Scientist: The target is CDAN1-interacting nuclease 1 from Cercospora, or possibly one domain of it: MDALPYSGIPAHKIKIIFQAACARRHRNPQIEDIIRTTGTDVDREVVSAILEGALRLLPPDRSEEGDSLRREKEAIRAAHANAAEHSFVQAIKECYQGGMRDESQQKKDIRQAIDNGVENIINLTPDIMFDTPAEFNGKQICWMEFKNTFGFRKNPFIHRKHIKQVKRYRDALGPGVIVYRLGYEQNLFQIEGVGCYRETDVLSAIGKGVSA

The binder is a nanobody, numbered sequentially along its chain, and starts as: QVQLVESGGGLVQAGGSLRLSCAASGRTFSIYAMGWFRQAPGKEREFVAAISWGGGSTYYADSVKGRFTISRDNAKNTVYLQMNSLKPEDTAVYYCAASSRFNLLKFTEENIDYWGQGTQVTVSS

Folding the sequences together gives this model.
């Protein structure tokens, strides 16, 4: 019996968590405080991502200690994000039988195209670009973009940035998908030619044979 | 299936101009790179020009750079080749082509998914 398909986390569950985080943002709230106050059954890592979104609304602590702590947190976050992205791209690369290019390979292709006189180069490099459209979940896709976070509509500044990015990719590179490591808000967006998936569902589908 | 139908060929004097059109029927025009090849009598078919999915990137054979311009109108499912300063050496059957390959440097005969039937261009001296 197959597991129930993932369709995202309902907006009302996210709203409760986000509001609780925003209300407490000046008091150094912890994930445990948010879980206790809301009674949420949402996964701990997702609660953490929503809390991070709410904390992004604070002005930065400009003290020397605040700067040092912020830099340390950002470095750890970046290292985890880079590792998660690399792991995802490697998993696709190892399983996918057709041709695909990671970001480094795409940059090499762009340099070669410039050197050979291709005009008006499209200088956009999603995490994965397929050599020819790939079949994924009954649709043709040309690219995948991975995000090491939880996708939700109210994520300050971040959601709008993601929407702008995938629309640019869709317009320039064709249909594709955005992949959130931690999942996403139910009905996060409706963009023709762009799908939204949780990482674990994408990796499961590859285990069943994503091919050209 | 995608069907490609060329038009606009004909007889023209050297130095003249012609505009070729290629109408695509079928679904998925917008995810194909489009382009043109030509074949003169007794010669192998050769690449002329290609244009990317969104119409942003173009690539030309050296023999036609500066004289030919490729463009596309995705709303009309049509690709165009504007040929200026025509020479007798441009005389050939011109074929519209579509490739699902993203990379325009890979717009080569072995990577073409669909071909048109061809349209004759004759440039008289």
């Amino acid at each position: 019996m197959d597991a129930l398909p993932y369709s995202g986390i309902p907006a009302h569950k996210i709203k409760i968590i986000f509001q609780a985080a925003c209300a407490r943002r000046h008091r150094n709230p912890q994930i445990e405080d948010i879980i206790r106050t809301t009674g949420t059954d949402v996964d701990r890592e997702v609660v953490s991502a929503i809390l991070e979104g709410a904390l992004r609304l604070l002005p930065p602590d400009r003290s020397e200690e605040g700067d040092s702590l912020r830099r340390e947190k950002e470095a750890i976050r970046a290292a985890h994000a880079n590792a998660a992205e690399h792991s995802f791209v490697q998993a696709i690369k190892e399983c996918y039988q057709g041709g695909m290019r990671d970001e480094s390979q795409q940059k090499k292709d762009i340099r070669q195209a410039i050197d050979n006189g291709v005009e008006n180069i499209i200088n956009l490099t999603p995490d994965i670009m397929f050599d020819t459209p790939a079949e994924f979940n009954g649709k043709q896709i040309c690219w995948m973009e991975f995000k090491n976070t939880f996708g939700f509509r109210k994520n300050p500044f971040i959601h709008r940035k993601h929407i702008k990015q995938v629309k640019r990719y869709r317009d320039a590179l064709g249909p594709g998908v955005i992949v959130y490591r931690l999942g996403y808000e139910q009905n996060l967006f409706q963009i023709e030619g762009v799908g939204c998936y949780r990482e674990t569902d994408v990796l499961s589908a590859i285990g069943k044979g994503v091919s050209a | 299936q995608v069907q490609l139908v060329e038009s606009g060929g004909g007889l023209v004097q050297a130095g003249g101009s012609l505009r070729l059109s290629c109408a695509a029927s079928g679904r998925t025009f917008s995810i194909y790179a489009m382009g043109w090849f030509r074949q003169a009598p007794g010669k192998e078919r050769e690449f002329v020009a290609a244009i990317s999915w969104g119409g942003g990137s173009t690539y030309y054979a050296d023999s036609v750079k500066g004289r030919f311009t490729i463009s596309r109108d995705n709303a009309k499912n049509t690709v165009y080749l504007q040929m200026n300063s025509l020479k007798p050496e441009d005389t050939a059957v011109y074929y519209c082509a579509a490739s699902s390959r993203f990379n325009l440097l890979k717009f080569t005969e072995e990577n073409i998914d669909y071909w048109g039937q061809g349209t004759q261009v004759t440039v008289s001296s």

Where does it sit?

Colleague: Against target loops around E119 and D131, and helices bearing Q112 and L173. Every structure and outcome here is computed, with nothing measured in a lab. Each step changes the parent sequence, meaning the best design so far.

Scientist: The first step is G54D in CDR2, where the glycine grazes target D171. Is it predicted to be at least as good as the parent sequence?

Colleague: No, it falls far short, with no reliable pose. Placing a carboxylate beside D171 may cause repulsion.

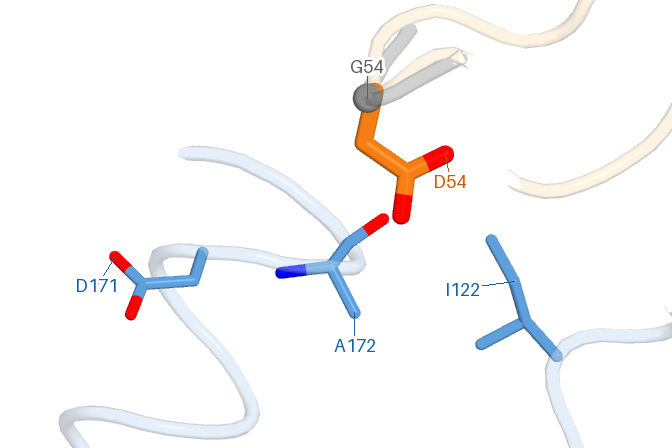
G54D overlaid on the earlier pose near target I122, D171 and A172, with the old side chain gray, the new orange and target residues blue. Throughout, dashed lines are the polar contacts of just the one model drawn; the text counts only contacts that most of the models share.

Scientist: Next is F102W+L104F+L105R in CDR3. F102 rests on target M129 and L173 and shares a backbone hydrogen bond with D131. L104 brushes V118, and L105 lies against Q112, N116 and V118. Does this weaken predicted binding?

Colleague: Yes, greatly, and no dependable pose emerges. Three larger side chains may crowd the loop, though none can be singled out.

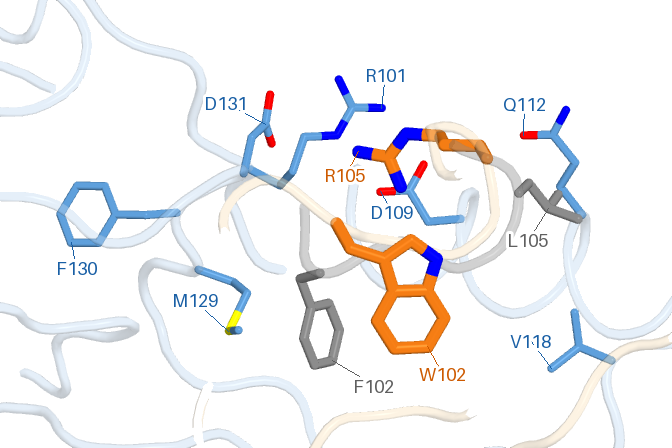
L105R and F102W overlaid on the earlier pose, with target Q112, V118, M129 and D131.

Scientist: CDR2's T58 pairs backbone to backbone with target E119. Does T58K retain, exceed or fall short of the parent's predicted binding?

Colleague: It exceeds it and becomes the parent sequence. The backbone bond stays, while binder Y59 loses target G117. No new contact explains the gain, though lysine's charge may suit the nearby glutamate.

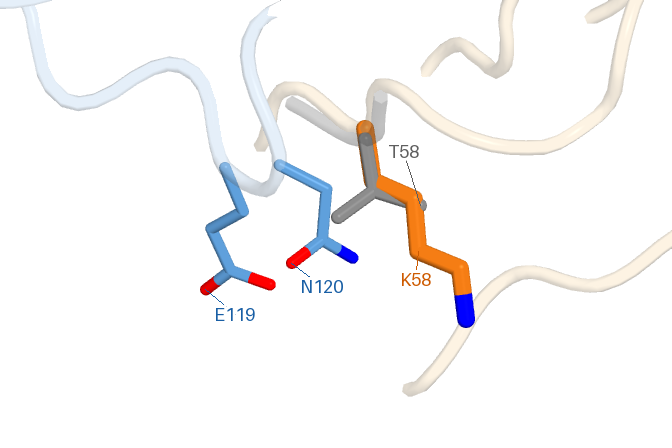
T58K with target E119 and N120.

Scientist: I31 in CDR1 touches target P133, Q140 and P175, and S100 in CDR3 touches T132. Does I31F+S100D match the parent in the prediction?

Colleague: Yes, roughly, so the parent stays. F31 keeps Q140 and P175 but loses P133, which D100 picks up alongside T132. The shifts may offset each other.

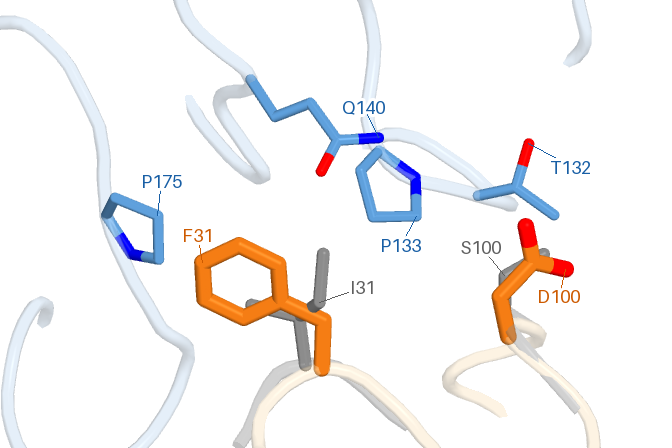
I31F and S100D with target T132, P133, Q140 and P175.

Scientist: Consider I31R+G56W+R101A. I31 has those same partners, G56's backbone hydrogen-bonds to target N120, and binder R101 leans on T132. Is the modelled binding weaker?

Colleague: Yes, much weaker, with no trustworthy placement. Tryptophan might overfill the CDR2 turn, but either other change could be responsible.

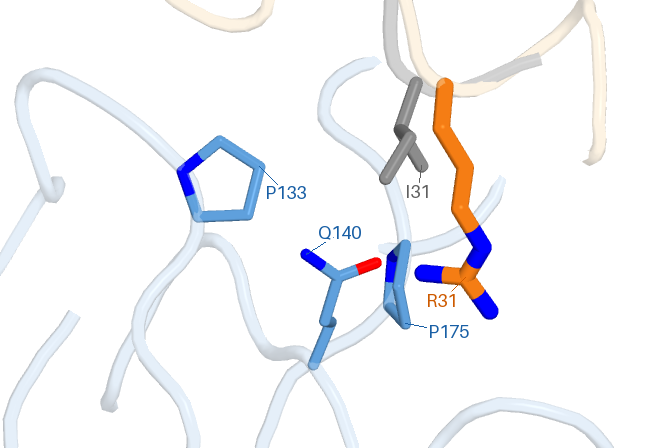
I31R overlaid on the earlier pose, with target P133, Q140 and P175.

Scientist: G55 in CDR2 has no lasting target contact. Where does G55N stand against the parent's predicted binding?

Colleague: Above it, so it is carried forward. N55 makes a backbone hydrogen bond to target N120 and nestles against I122 and A172. It seems to fill unused space between two parts of the site.

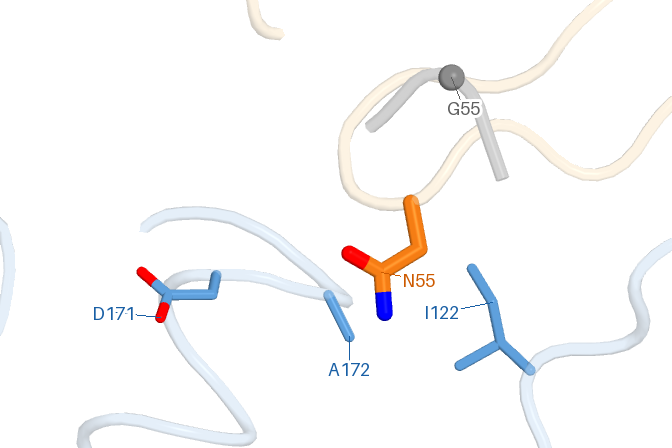
G55N, with the old binder overlaid on the new pose, near target I122, D171 and A172.

Scientist: Binder S100 sits against target T132. Does S100Y clear the bar the parent sets?

Colleague: No, it is predicted to fall well short and finds no convincing pose. Since aspartate was tolerated alongside I31F, the ring is probably too large.

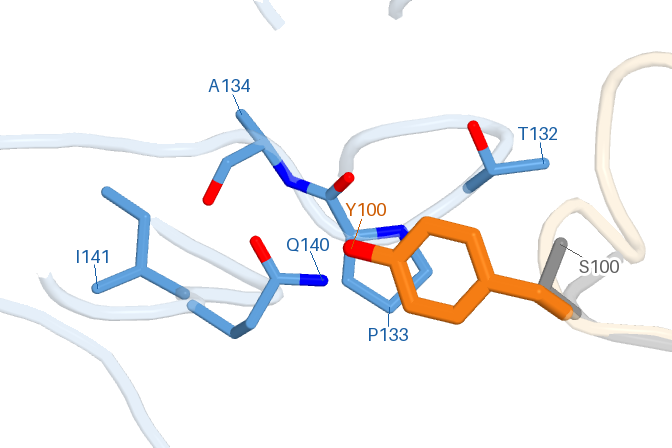
S100Y overlaid on the earlier pose, with target T132, P133 and Q140.

Scientist: Now Y59L+L104V+L105F. CDR2's Y59 covers target N116 and V118, L104 skims V118, and L105 meets Q112 and N116. Is a weaker binder predicted?

Colleague: Yes, by a wide margin, and the pose is uncertain. All three remain hydrophobic, so shape may matter on this patch, although their effects cannot be separated.

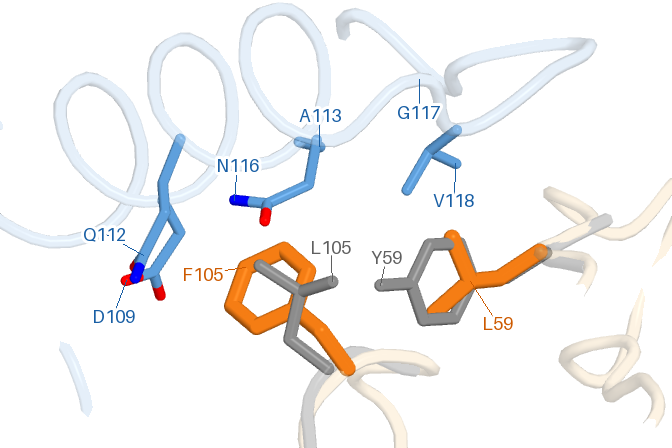
L105F and Y59L with target Q112, N116 and V118.

Scientist: Binder R101 rests on target T132. Does R101H keep, improve or reduce predicted binding?

Colleague: It reduces it. H101 still touches T132, but CDR1 rearranges. Binder I31 loses P133, Q140 and P175, while F29 gains Q140, Y32 gains C142 and CDR2's W53 gains G174. Why that exchange is unfavorable is unclear.

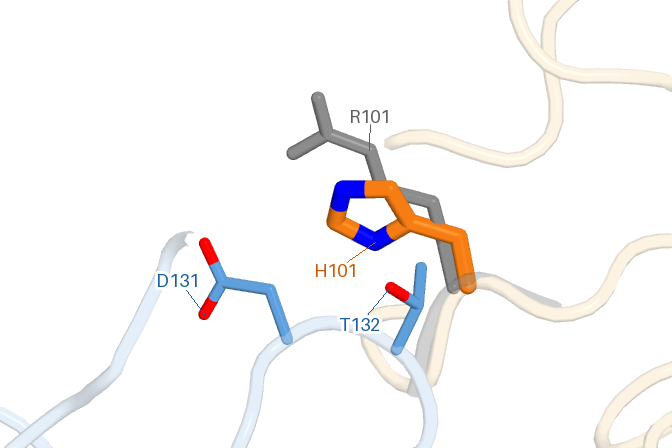
R101H with target D131 and T132.

Scientist: Take W53S+G54I+F102N. W53 contacts target C142 and hydrogen-bonds to L173's backbone. G54 grazes D171 and A172, and F102 holds M129, L173 and D131. Is it expected to do at least as well?

Colleague: No, far worse. S53 makes no lasting contact. I54 meets target A172 and L173, while N102 keeps M129 and the D131 backbone bond and adds a bond to F130's backbone. Binder I31 loses Q140 and P175, and N55 loses A172. Removing the tryptophan may cost more than the new contacts repay.

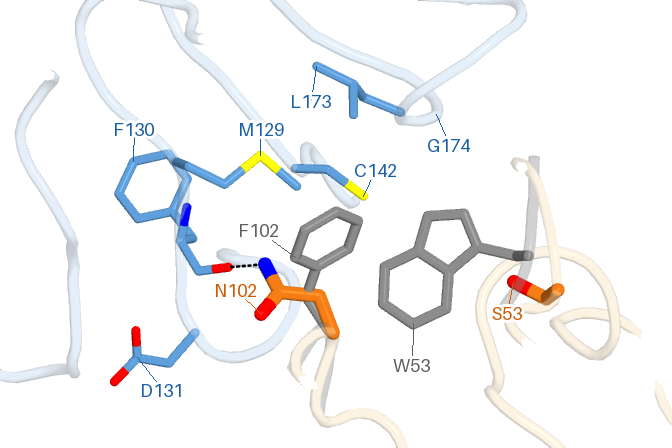
F102N and W53S with target M129, F130, D131, C142 and L173.

Scientist: Binder L104 only brushes target V118. Does L104W weaken computed binding?

Colleague: Yes, sharply, leaving no credible pose. A light contact evidently need not mean spare room, and the indole may clash or distort CDR3.

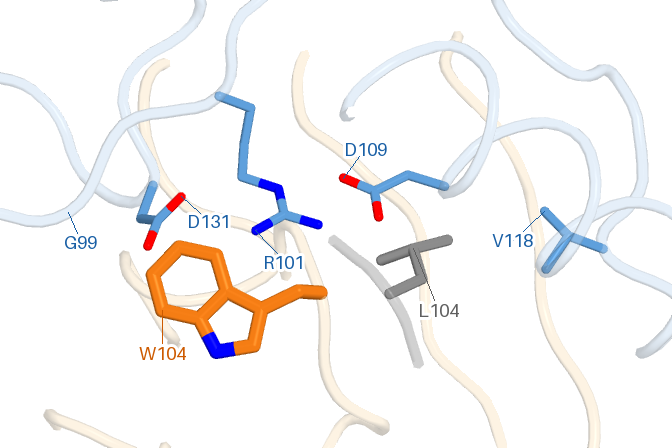
L104W overlaid on the earlier pose, with target R101, D109, V118 and D131.

Scientist: Binder S100 and R101 touch target T132, and L105 touches Q112 and N116. How does predicted binding compare for S100A+R101K+L105I?

Colleague: It falls far below the parent's, with no settled pose. The changes are conservative, so perhaps CDR3 depends on fine geometry, but the culprit is unknown.

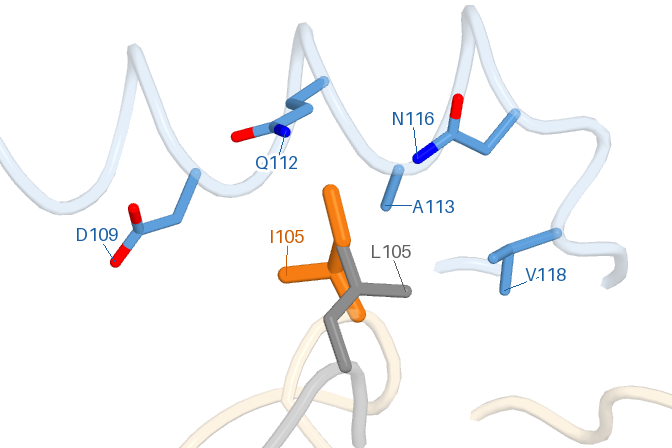
L105I with target Q112, N116 and V118.

Scientist: Binder G56 bonds to target N120 through its backbone. Does G56S meet the parent's predicted standard?

Colleague: No, it falls short. That bond survives, but binder W53 loses its bond to L173 and Y59 loses N116. Serine may shift the loop without adding a useful contact.

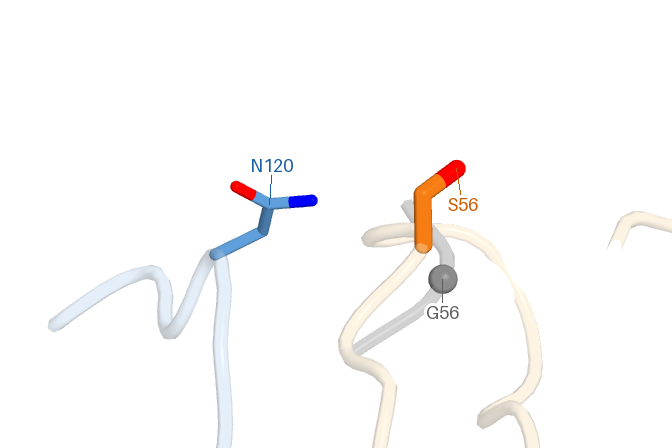
G56S with target N120.

Scientist: Then G54I+R101I+F102N. G54 lies lightly against target D171 and A172, binder R101 against T132, and F102 against M129 and L173 with its D131 bond. Is predicted binding weaker?

Colleague: No, stronger, and this becomes the parent sequence. I54 contacts target A172, L173 and G174, and I101 keeps T132. N102 touches M129 and D131 and hydrogen-bonds to the target's R101 and the backbones of F130 and D131. Binder N55 gains a bond to A172's backbone, although I31 loses its three partners.

Isoleucine plausibly takes over covering L173 while the amide satisfies polar groups. G54I+F102N fared badly with W53S, so keeping W53, adding R101I, or both may account for the difference.

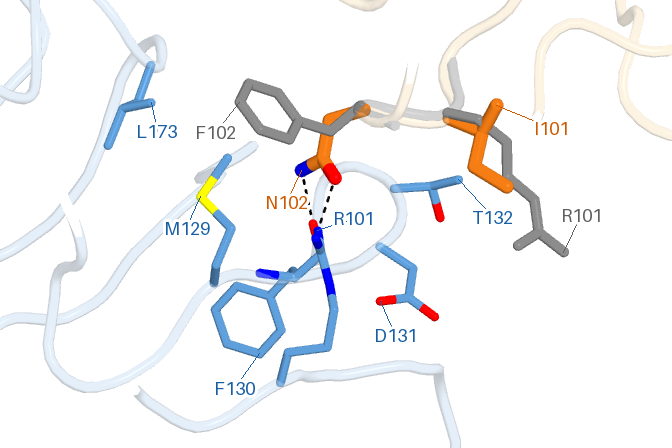
F102N and R101I with target R101, M129, F130, D131 and T132.

Scientist: A33 in CDR1 has no persistent target contact, and G56 now just grazes target N120. Does A33T+G56D retain, exceed or trail the parent's predicted binding?

Colleague: It exceeds it, and both changes stay. D56 rests against N120 and makes a backbone hydrogen bond to it. T33 stays off the target, but neighboring Y32 gains M129, C142 and a bond to L173's backbone, while I54 loses A172. Threonine may reposition Y32, though neither change is tested alone.

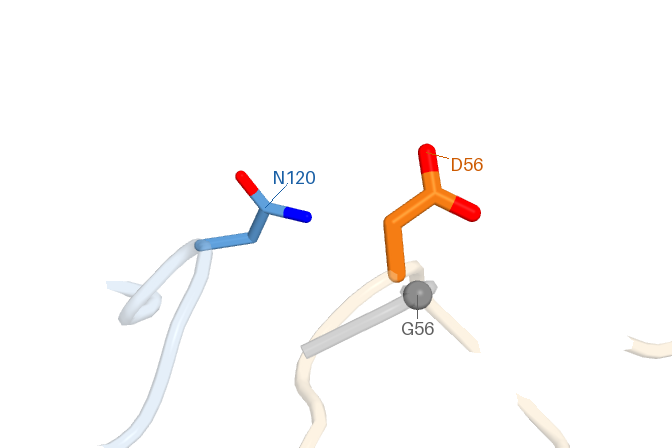
G56D with target N120.

Scientist: Which design is best overall?

Colleague: That one, A33T+G54I+G55N+G56D+T58K+R101I+F102N, with a confidently modelled interface and predicted binding far better than at the start: QVQLVESGGGLVQAGGSLRLSCAASGRTFSIYTMGWFRQAPGKEREFVAAISWINDSKYYADSVKGRFTISRDNAKNTVYLQMNSLKPEDTAVYYCAASSINNLLKFTEENIDYWGQGTQVTVSS

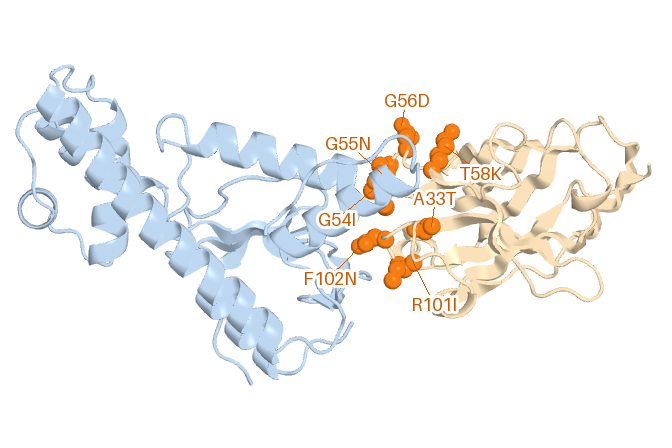
The final complex, with the target pale blue, the binder pale orange and side chains that differ from the start as orange spheres.

Scientist: What does this target want from a binder?

Colleague: The predictions favor CDR2 hydrogen-bonding along target E119 and N120 through positions 56 to 58, with lysine at 58 and asparagine at 55 reaching I122 and A172. Aspartate at 56 works alongside T33. Binder Y32 and a hydrophobic residue at 54 cover target L173. In CDR3, a small residue at 100 and isoleucine at 101 meet T132, while asparagine at 102, in that company, bonds to the target's R101, F130 and D131. Binder Y59 and L105 cover N116 and V118.

The predictions disfavor aspartate at 54, serine at 56, histidine at 101 and large rings at 100 or 104. Replacing W53, Y59 or L105 also looks risky, though that evidence comes only from combined changes.